Student: The target is a DUF86 domain-containing protein from Cytophagales. Its sequence is: MPSNHKTDLVYCLRILEAIGKIDVYATGFDDPFVFFEANDQKDFNASLLQLLHIGEQVNRMSEQTKTVYTQIPWQSIKTFRNIVAHDYVGVDKLIVFQTITDRLPELKQAIEHIIRTELDQNNFDNTEYDISKASDYYRHIDFNQIR
The starting minibinder, of 71 residues, is: MSKKEQYEQMQRELFELMKAYKANPKELDEEEFIRRFSEIIEKYKGAISEEQAKRYYDMAGMLIKVVKRQQ

Backbone model:
Amino acid sequence: MPSNHKTDLVYCLRILEAIGKIDVYATGFDDPFVFFEANDQKDFNASLLQLLHIGEQVNRMSEQTKTVYTQIPWQSIKTFRNIVAHDYVGVDKLIVFQTITDRLPELKQAIEHIIRTELDQNNFDNTEYDISKASDYYRHIDFNQIR
Amino acid sequence: MSKKEQYEQMQRELFELMKAYKANPKELDEEEFIRRFSEIIEKYKGAISEEQAKRYYDMAGMLIKVVKRQQ
């Protein structure tokens, strides 16, 4: 069941936090094979978990938001979970790295835009946003890019 | 060369092509990128499923969109 439009704020924040964590994990890597092998695959596996989390938040996002912000490829993002549900050859190192380097920056900017727009229109709860901004949970969101 | 080795070699070749396209999209344009990408997929088609090939083509399409936005 699609969620209430007001709860989309929390899904947006969760997506931004996940992207921010991945940015930390992927810092300093420019080669997918080096990234995969580094730190006993710790950064790769942590990033993969965050990609699955992003896909889950998109699944929970209301249809109201998805029909308004058609510039985001919602269906394509939902397939992030397919990256993990892999066969006997394992997770695709190249697709994971490409997603991180080329797709997540655009998604980040788009989600920041949704939050800003919906807060300005009072469709998202500004009090809930301010509480979230002060939270220990959202440590990897650049709130200056939102407002 | 084993199927695993062919798969990994394919990923290396695709990555290097994508890196080259991102670095200089005026020299290696969209048409040439697609042509070379397709050649690599065809070269290694015995090491991947049709579903995997489709995912790689989807990846190439997304990269093209990113590069165009940056121009």
């Amino acid at each position: 069941m699609p969620s209430n439009h007001k709860t989309d704020l929390v899904y947006c924040l969760r997506i931004l936090e996940a992207i921010g964590k991945i940015d930390v994990y992927a810092t300093g890597f420019d080669d997918p094979f080096v990234f995969f092998e580094a730190n006993d695959q710790k950064d790769f596996n942590a990033s993969l978990l965050q990609l699955l989390h992003i896909g889950e938040q998109v699944n929970r996002m209301s249809e109201q938001t998805k029909t308004v912000y058609t510039q985001i490829p919602w269906q394509s993002i939902k397939t992030f979970r397919n990256i993990v549900a892999h066969d006997y050859v394992g997770v695709d190192k190249l697709i994971v790295f490409q997603t991180i380097t080329d797709r997540l920056p655009e998604l980040k900017q788009a989600i920041e835009h949704i939050i800003r727009t919906e807060l300005d229109q009072n469709n998202f709860d500004n009090t809930e946003y301010d509480i979230s901004k002060a939270s220990d949970y959202y440590r990897h969101i650049d709130f200056n890019q939102i407002r | 060369m084993s199927k695993k080795e062919q798969y990994e070699q394919m990923q290396r070749e695709l990555f290097e092509l994508m890196k080259a396209y991102k670095a200089n999209p005026k020299e290696l344009d969209e048409e040439e990128f697609i042509r070379r990408f397709s050649e690599i997929i065809e070269k290694y088609k015995g090491a991947i499923s049709e579903e995997q090939a489709k995912r790689y083509y989807d990846m190439a399409g997304m990269l093209i969109k990113v590069v165009k936005r940056q121009q």
Where do they meet?

Tutor: Binder helices 1 and 3 cover a hydrophobic patch formed by target P32, F33, L94 and I95, bordered by acidic D31, D92, D102 and E106. Every structure and outcome here is computed, not measured. Each candidate mutates the best design so far, the parent.

Student: Binder M18 rests against target Q98, and V66 against target D102. Does M18Q/V66N improve on the parent?

Tutor: No, predicted binding declines. Both new side chains only graze the target, so these polar amides probably give up useful packing.

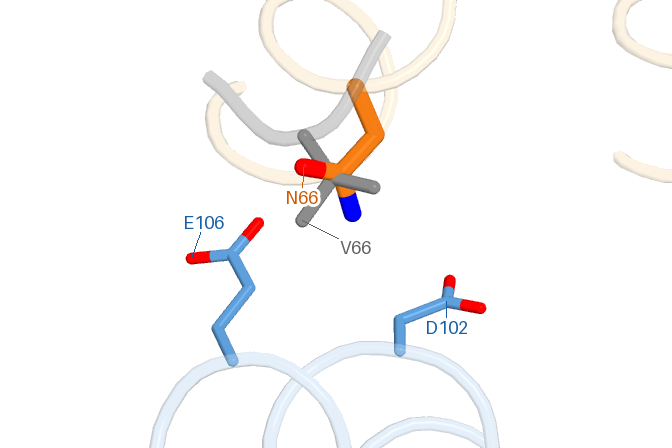
V66N near target D102 and E106, with the old side chain gray, the new one orange and target residues blue. Throughout, dashed lines are the polar contacts of just the one model drawn; a bond that most other predictions lack is treated as absent in the text.

Student: Binder E8 pairs with target K93, Q11 contacts target F33, L94 and D92, and binder K22 and V66 meet target D102. Suppose E8W/Q11I/K22H/V66H is introduced. What happens?

Tutor: Binding likely weakens sharply. No reliable pose emerges, so the contacts cannot single out a cause.

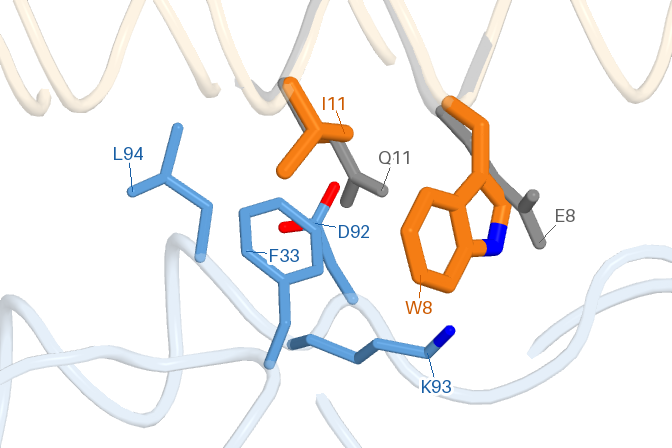
Q11I and E8W laid onto the parent's pose, near target F33, D92, K93 and L94.

Student: Binder K22 forms a salt bridge with target D102, while M59 lies against target L94, I95 and Q98. Would K22R/M59Y compromise the hold?

Tutor: Yes, likely severely. R22 keeps the bridge. Y59 hydrogen-bonds to target D102 and the Q98 backbone but leaves L94, suggesting that a rigid ring fits this patch less well than flexible methionine.

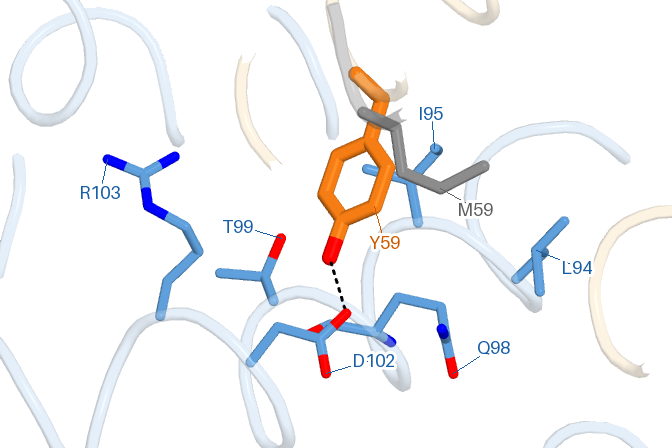
M59Y near target L94, I95, Q98 and D102.

Student: On helix 3, Y56 touches target I95 and hydrogen-bonds to D92, while M62 just brushes target R103. Does Y56H/M62F improve complementarity?

Tutor: Yes, predicted binding improves, making this the parent. H56 keeps only the I95 contact, but F62 lies across target D102, R103 and E106. That broader packing plausibly helps, though neither mutation is tested alone.

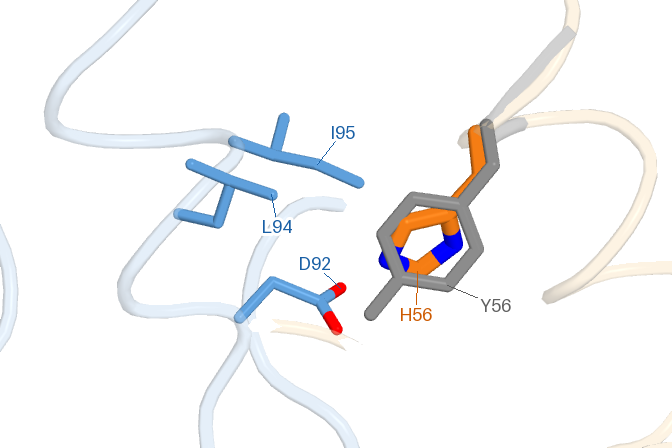
Y56H near target D92, L94 and I95.

Student: Binder F15 covers target D31, P32, F33 and L94, and L63 skims target Q98 and D102. Weaker or stronger with F15V/L63F?

Tutor: Neither, as modelled, so the parent stays. V15 retains all those contacts except D31, and F63 remains peripheral. A smaller hydrophobic residue may suffice at 15.

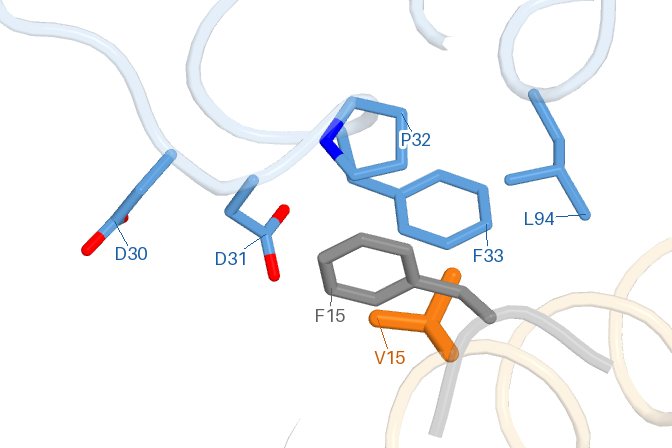
F15V near target D31, P32, F33 and L94.

Student: Binder D58 hardly reaches target R103, and F62 spans target D102, R103 and E106. Does D58Y/F62Y bind better than the parent?

Tutor: No, predicted binding is on a par. Y58 contacts target S76 and R103, hydrogen-bonding to the serine, and Y62 adds a hydrogen bond to target E106. These bonds may merely replace ones to water.

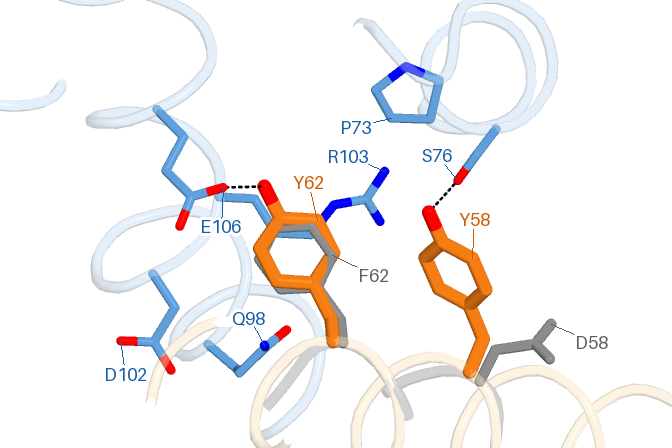
F62Y and D58Y near target S76, D102, R103 and E106.

Student: Binder F15 and M59 cover the hydrophobic patch, V66 grazes target D102 and E106, and R69 pairs with that E106. What would F15Y/M59E/V66K/R69Y do?

Tutor: Probably weaken binding greatly. Y15 bonds to the target's D30 backbone, and E59 and K66 bridge to target R103 and D102, respectively. However, E59 loses target L94 and Q98, and Y69 loses E106. Those losses may outweigh the gains.

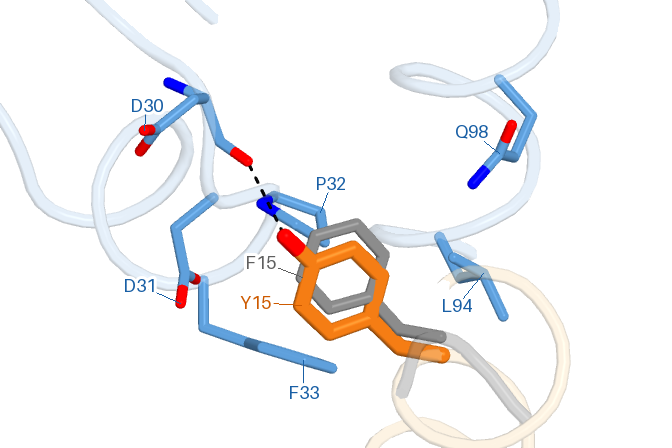
F15Y near target D30, D31, P32, F33 and L94.

Student: Early in helix 1, K4 brushes target V89 and Y7 hydrogen-bonds to target D92. Would K4Q/Y7V loosen the hold?

Tutor: Unlikely; it probably stays the same. Q4 still brushes V89 and V7 makes no lasting contact, so that hydrogen bond seems dispensable.

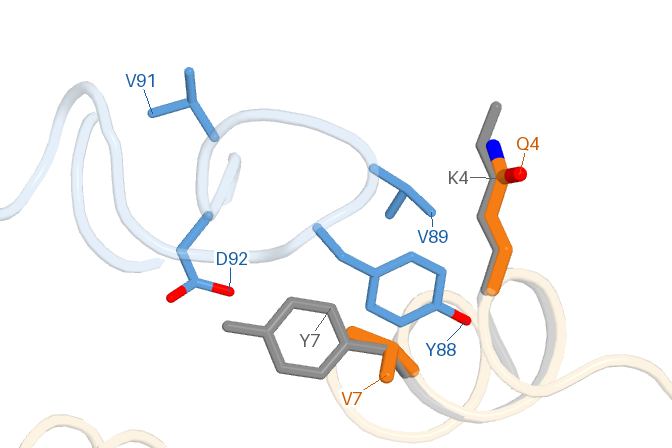
Y7V and K4Q near target V89 and D92.

Student: Binder K3 has no stable contact, D58 skims target R103, and K22 and R69 pair with target D102 and E106. Does K3H/K22Q/D58R/R69F improve the fit?

Tutor: No, predicted binding is far worse. Both salt bridges vanish, and none of the new residues engages firmly. Removing two positive charges from beside the acidic border is a plausible cause.

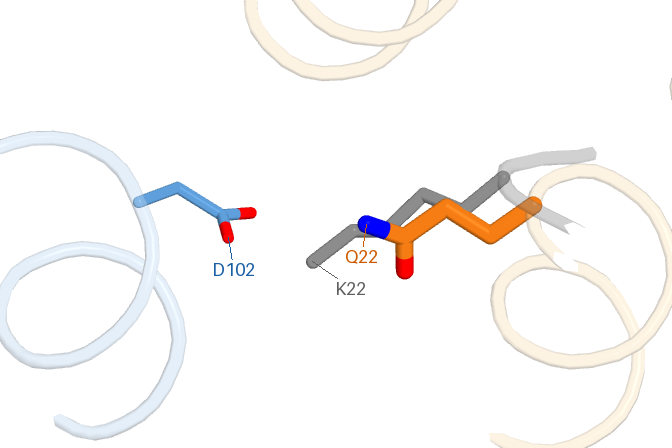
K22Q near target D102.

Student: Binder K4 lightly touches target V89, and R12 leans on target F33. Weaker or stronger with K4H/R12Q?

Tutor: Neither, in the prediction, although the pose differs. H4 has no steady partner and Q12 only grazes V89. The rearrangement makes either mutation hard to interpret.

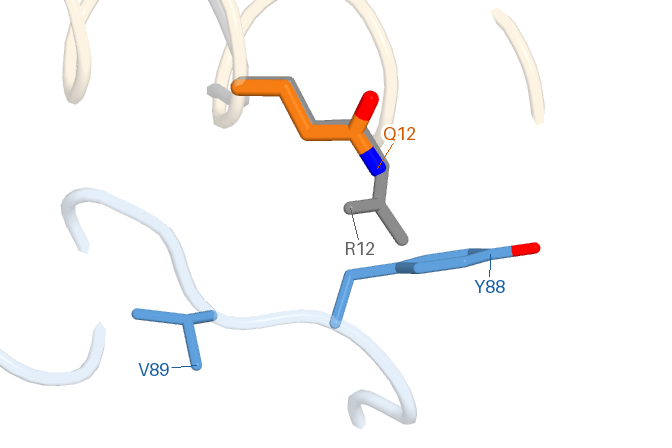
R12Q near target Y88 and V89, with the parent laid onto the new pose.

Student: Binder F15 sits on the patch around target F33, and R55 pairs with target D92. Is F15N/R55L an improvement?

Tutor: No, computed binding falls steeply, and the pose shifts. N15 keeps target P32 and L94 but loses D31 and F33, while L55 trades its bridge for packing against target I83 and I95. Asparagine probably suits the greasy patch poorly, though either mutation could contribute.

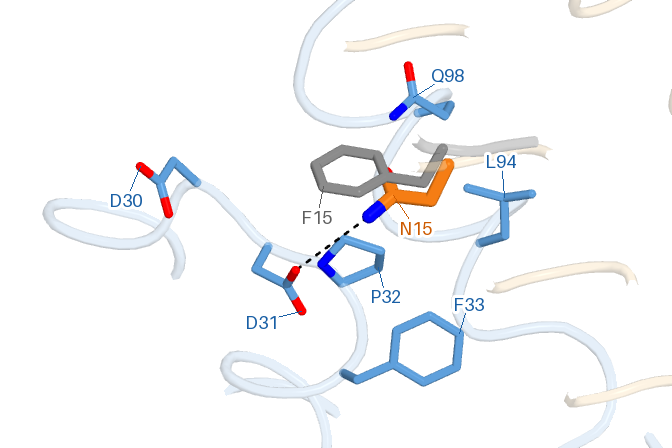
F15N near target D31, P32, F33 and L94.

Student: Suppose F15M/L63E replaces that same ring and the leucine skimming target Q98 and D102. What happens to binding?

Tutor: It probably weakens. M15 preserves the ring's contacts, but E63 puts negative charge beside target D102, which suggests repulsion.

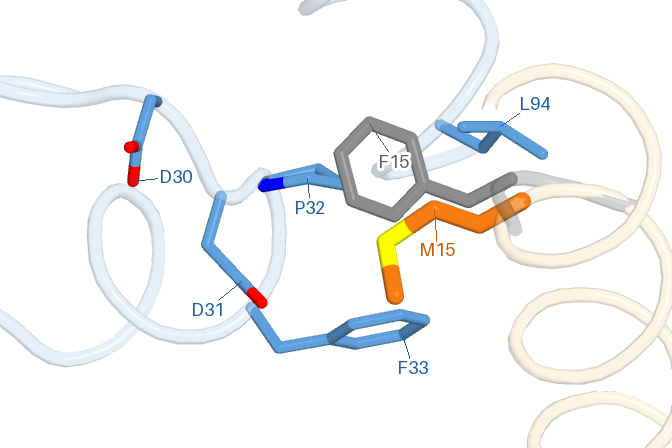
F15M near target D31, P32, F33 and L94.

Student: Binder Q11 nestles against target F33 and L94, and F62 against target D102, R103 and E106. Would Q11R/F62I compromise the hold?

Tutor: Yes, likely by a wide margin, and no dependable pose remains. Arginine might crowd the patch, or isoleucine might cover too little, but both ideas are conjecture.

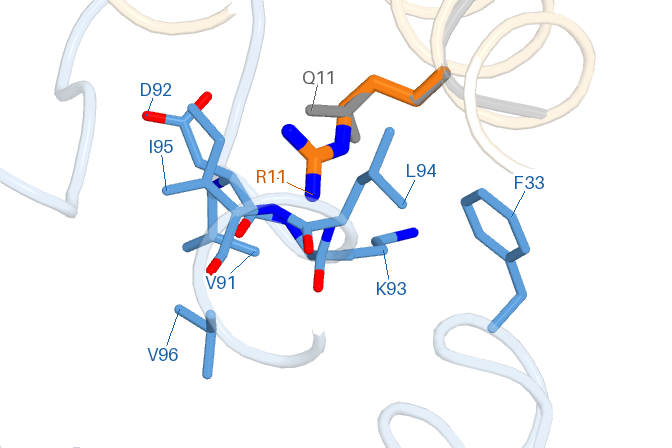
Q11R laid onto the parent's pose, near target F33, D92, K93 and L94.

Student: Binder L63 makes only glancing contact with target Q98 and D102. Does L63Y alone improve complementarity?

Tutor: Yes, modelled binding improves, and this becomes the parent. Y63 remains peripheral, so the benefit may be indirect. Binder Q11 now bonds to the target's K93 backbone, and L14 and V66 settle against target L94 and D102, although binder K22 loses its salt bridge.

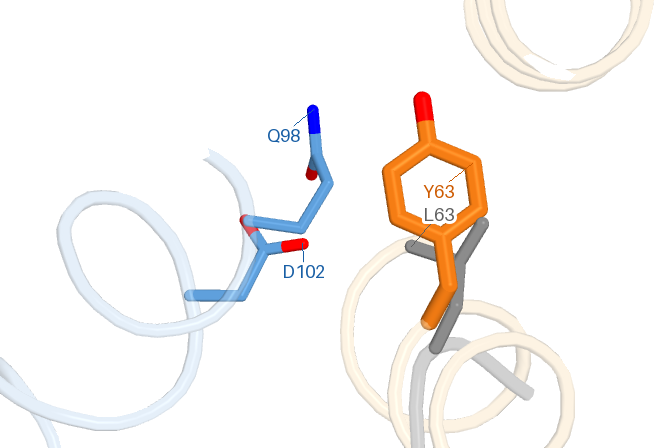
L63Y near target Q98 and D102.

Student: Binder loop residues S2 and I48, and E31 in helix 2, lack steady target contacts, while H56 touches target I95. Weaker or stronger with S2T/E31K/I48L/H56Y?

Tutor: Stronger, as predicted, and all four carry forward. The restored Y56 keeps I95 and hydrogen-bonds to target D92, while binder Q11 gains a bond to the target's V91 backbone. Tyrosine's reach may explain the gain, but the other three mutations could help without touching the target.

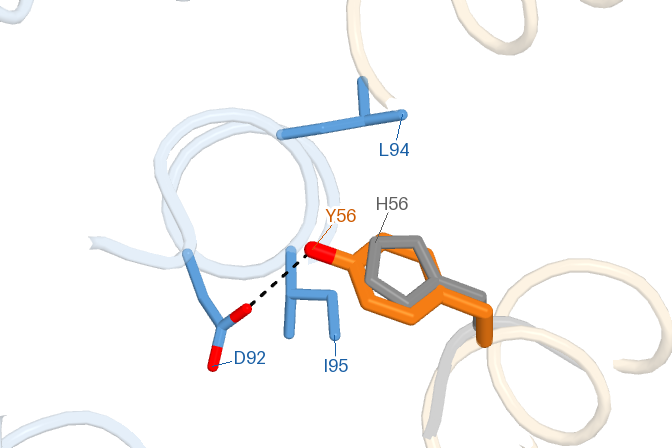
H56Y near target D92, L94 and I95.

Student: Binder R12 rests on target F33. Does R12Y improve on the parent?

Tutor: No, predicted binding drops sharply. Y12 finds no stable contact, the pose shifts, and binder E8 stops packing against target F33 and K93. Since glutamine is tolerated in an earlier parent, the bulky ring may matter more than the lost charge.

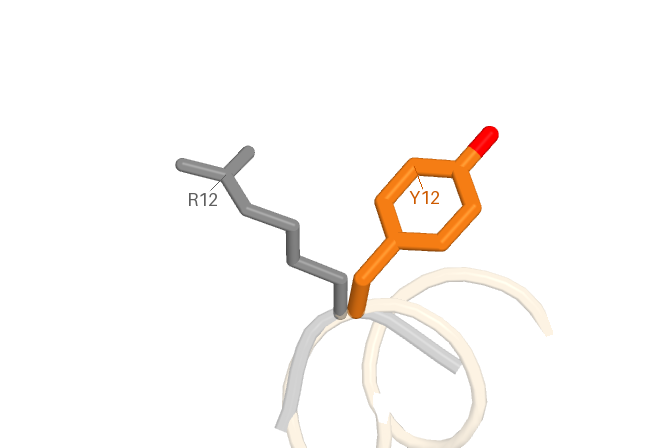
R12Y, with the parent laid onto the new pose and no target residue close enough to draw.

Student: Which design is best overall?

Tutor: The one carrying S2T/E31K/I48L/M62F/L63Y, predicted to bind far better than the start, with a confidently modelled interface: MTKKEQYEQMQRELFELMKAYKANPKELDEKEFIRRFSEIIEKYKGALSEEQAKRYYDMAGFYIKVVKRQQ

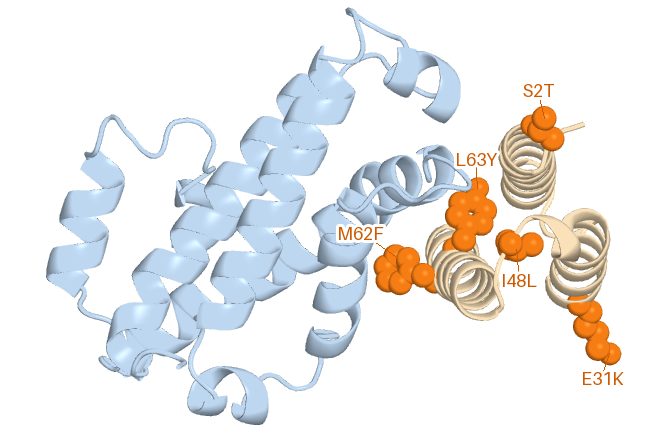
The final complex, with the target pale blue, the binder pale orange and side chains that differ from the start as orange spheres.

Student: So what does this target want from a binder?

Tutor: The predictions favor a hydrophobic center, with binder F15, M18 and M59 covering target P32, F33, L94, I95 and Q98. Valine may also serve at 15. Beside them, binder Q11 offers an amide to the target backbone, and R55 and Y56 engage target D92. Further along helix 3, they favor an aromatic ring at 62, tyrosine at 63, small hydrophobic V66, and positive R69 facing target E106.

They disfavor tyrosine at binder position 12. Less certainly, because these mutations come in groups, they argue against replacing Q11 or M59, putting polar amides at 15, 18 or 66, stripping positive charge from both 22 and 69, or placing an acid beside target D102.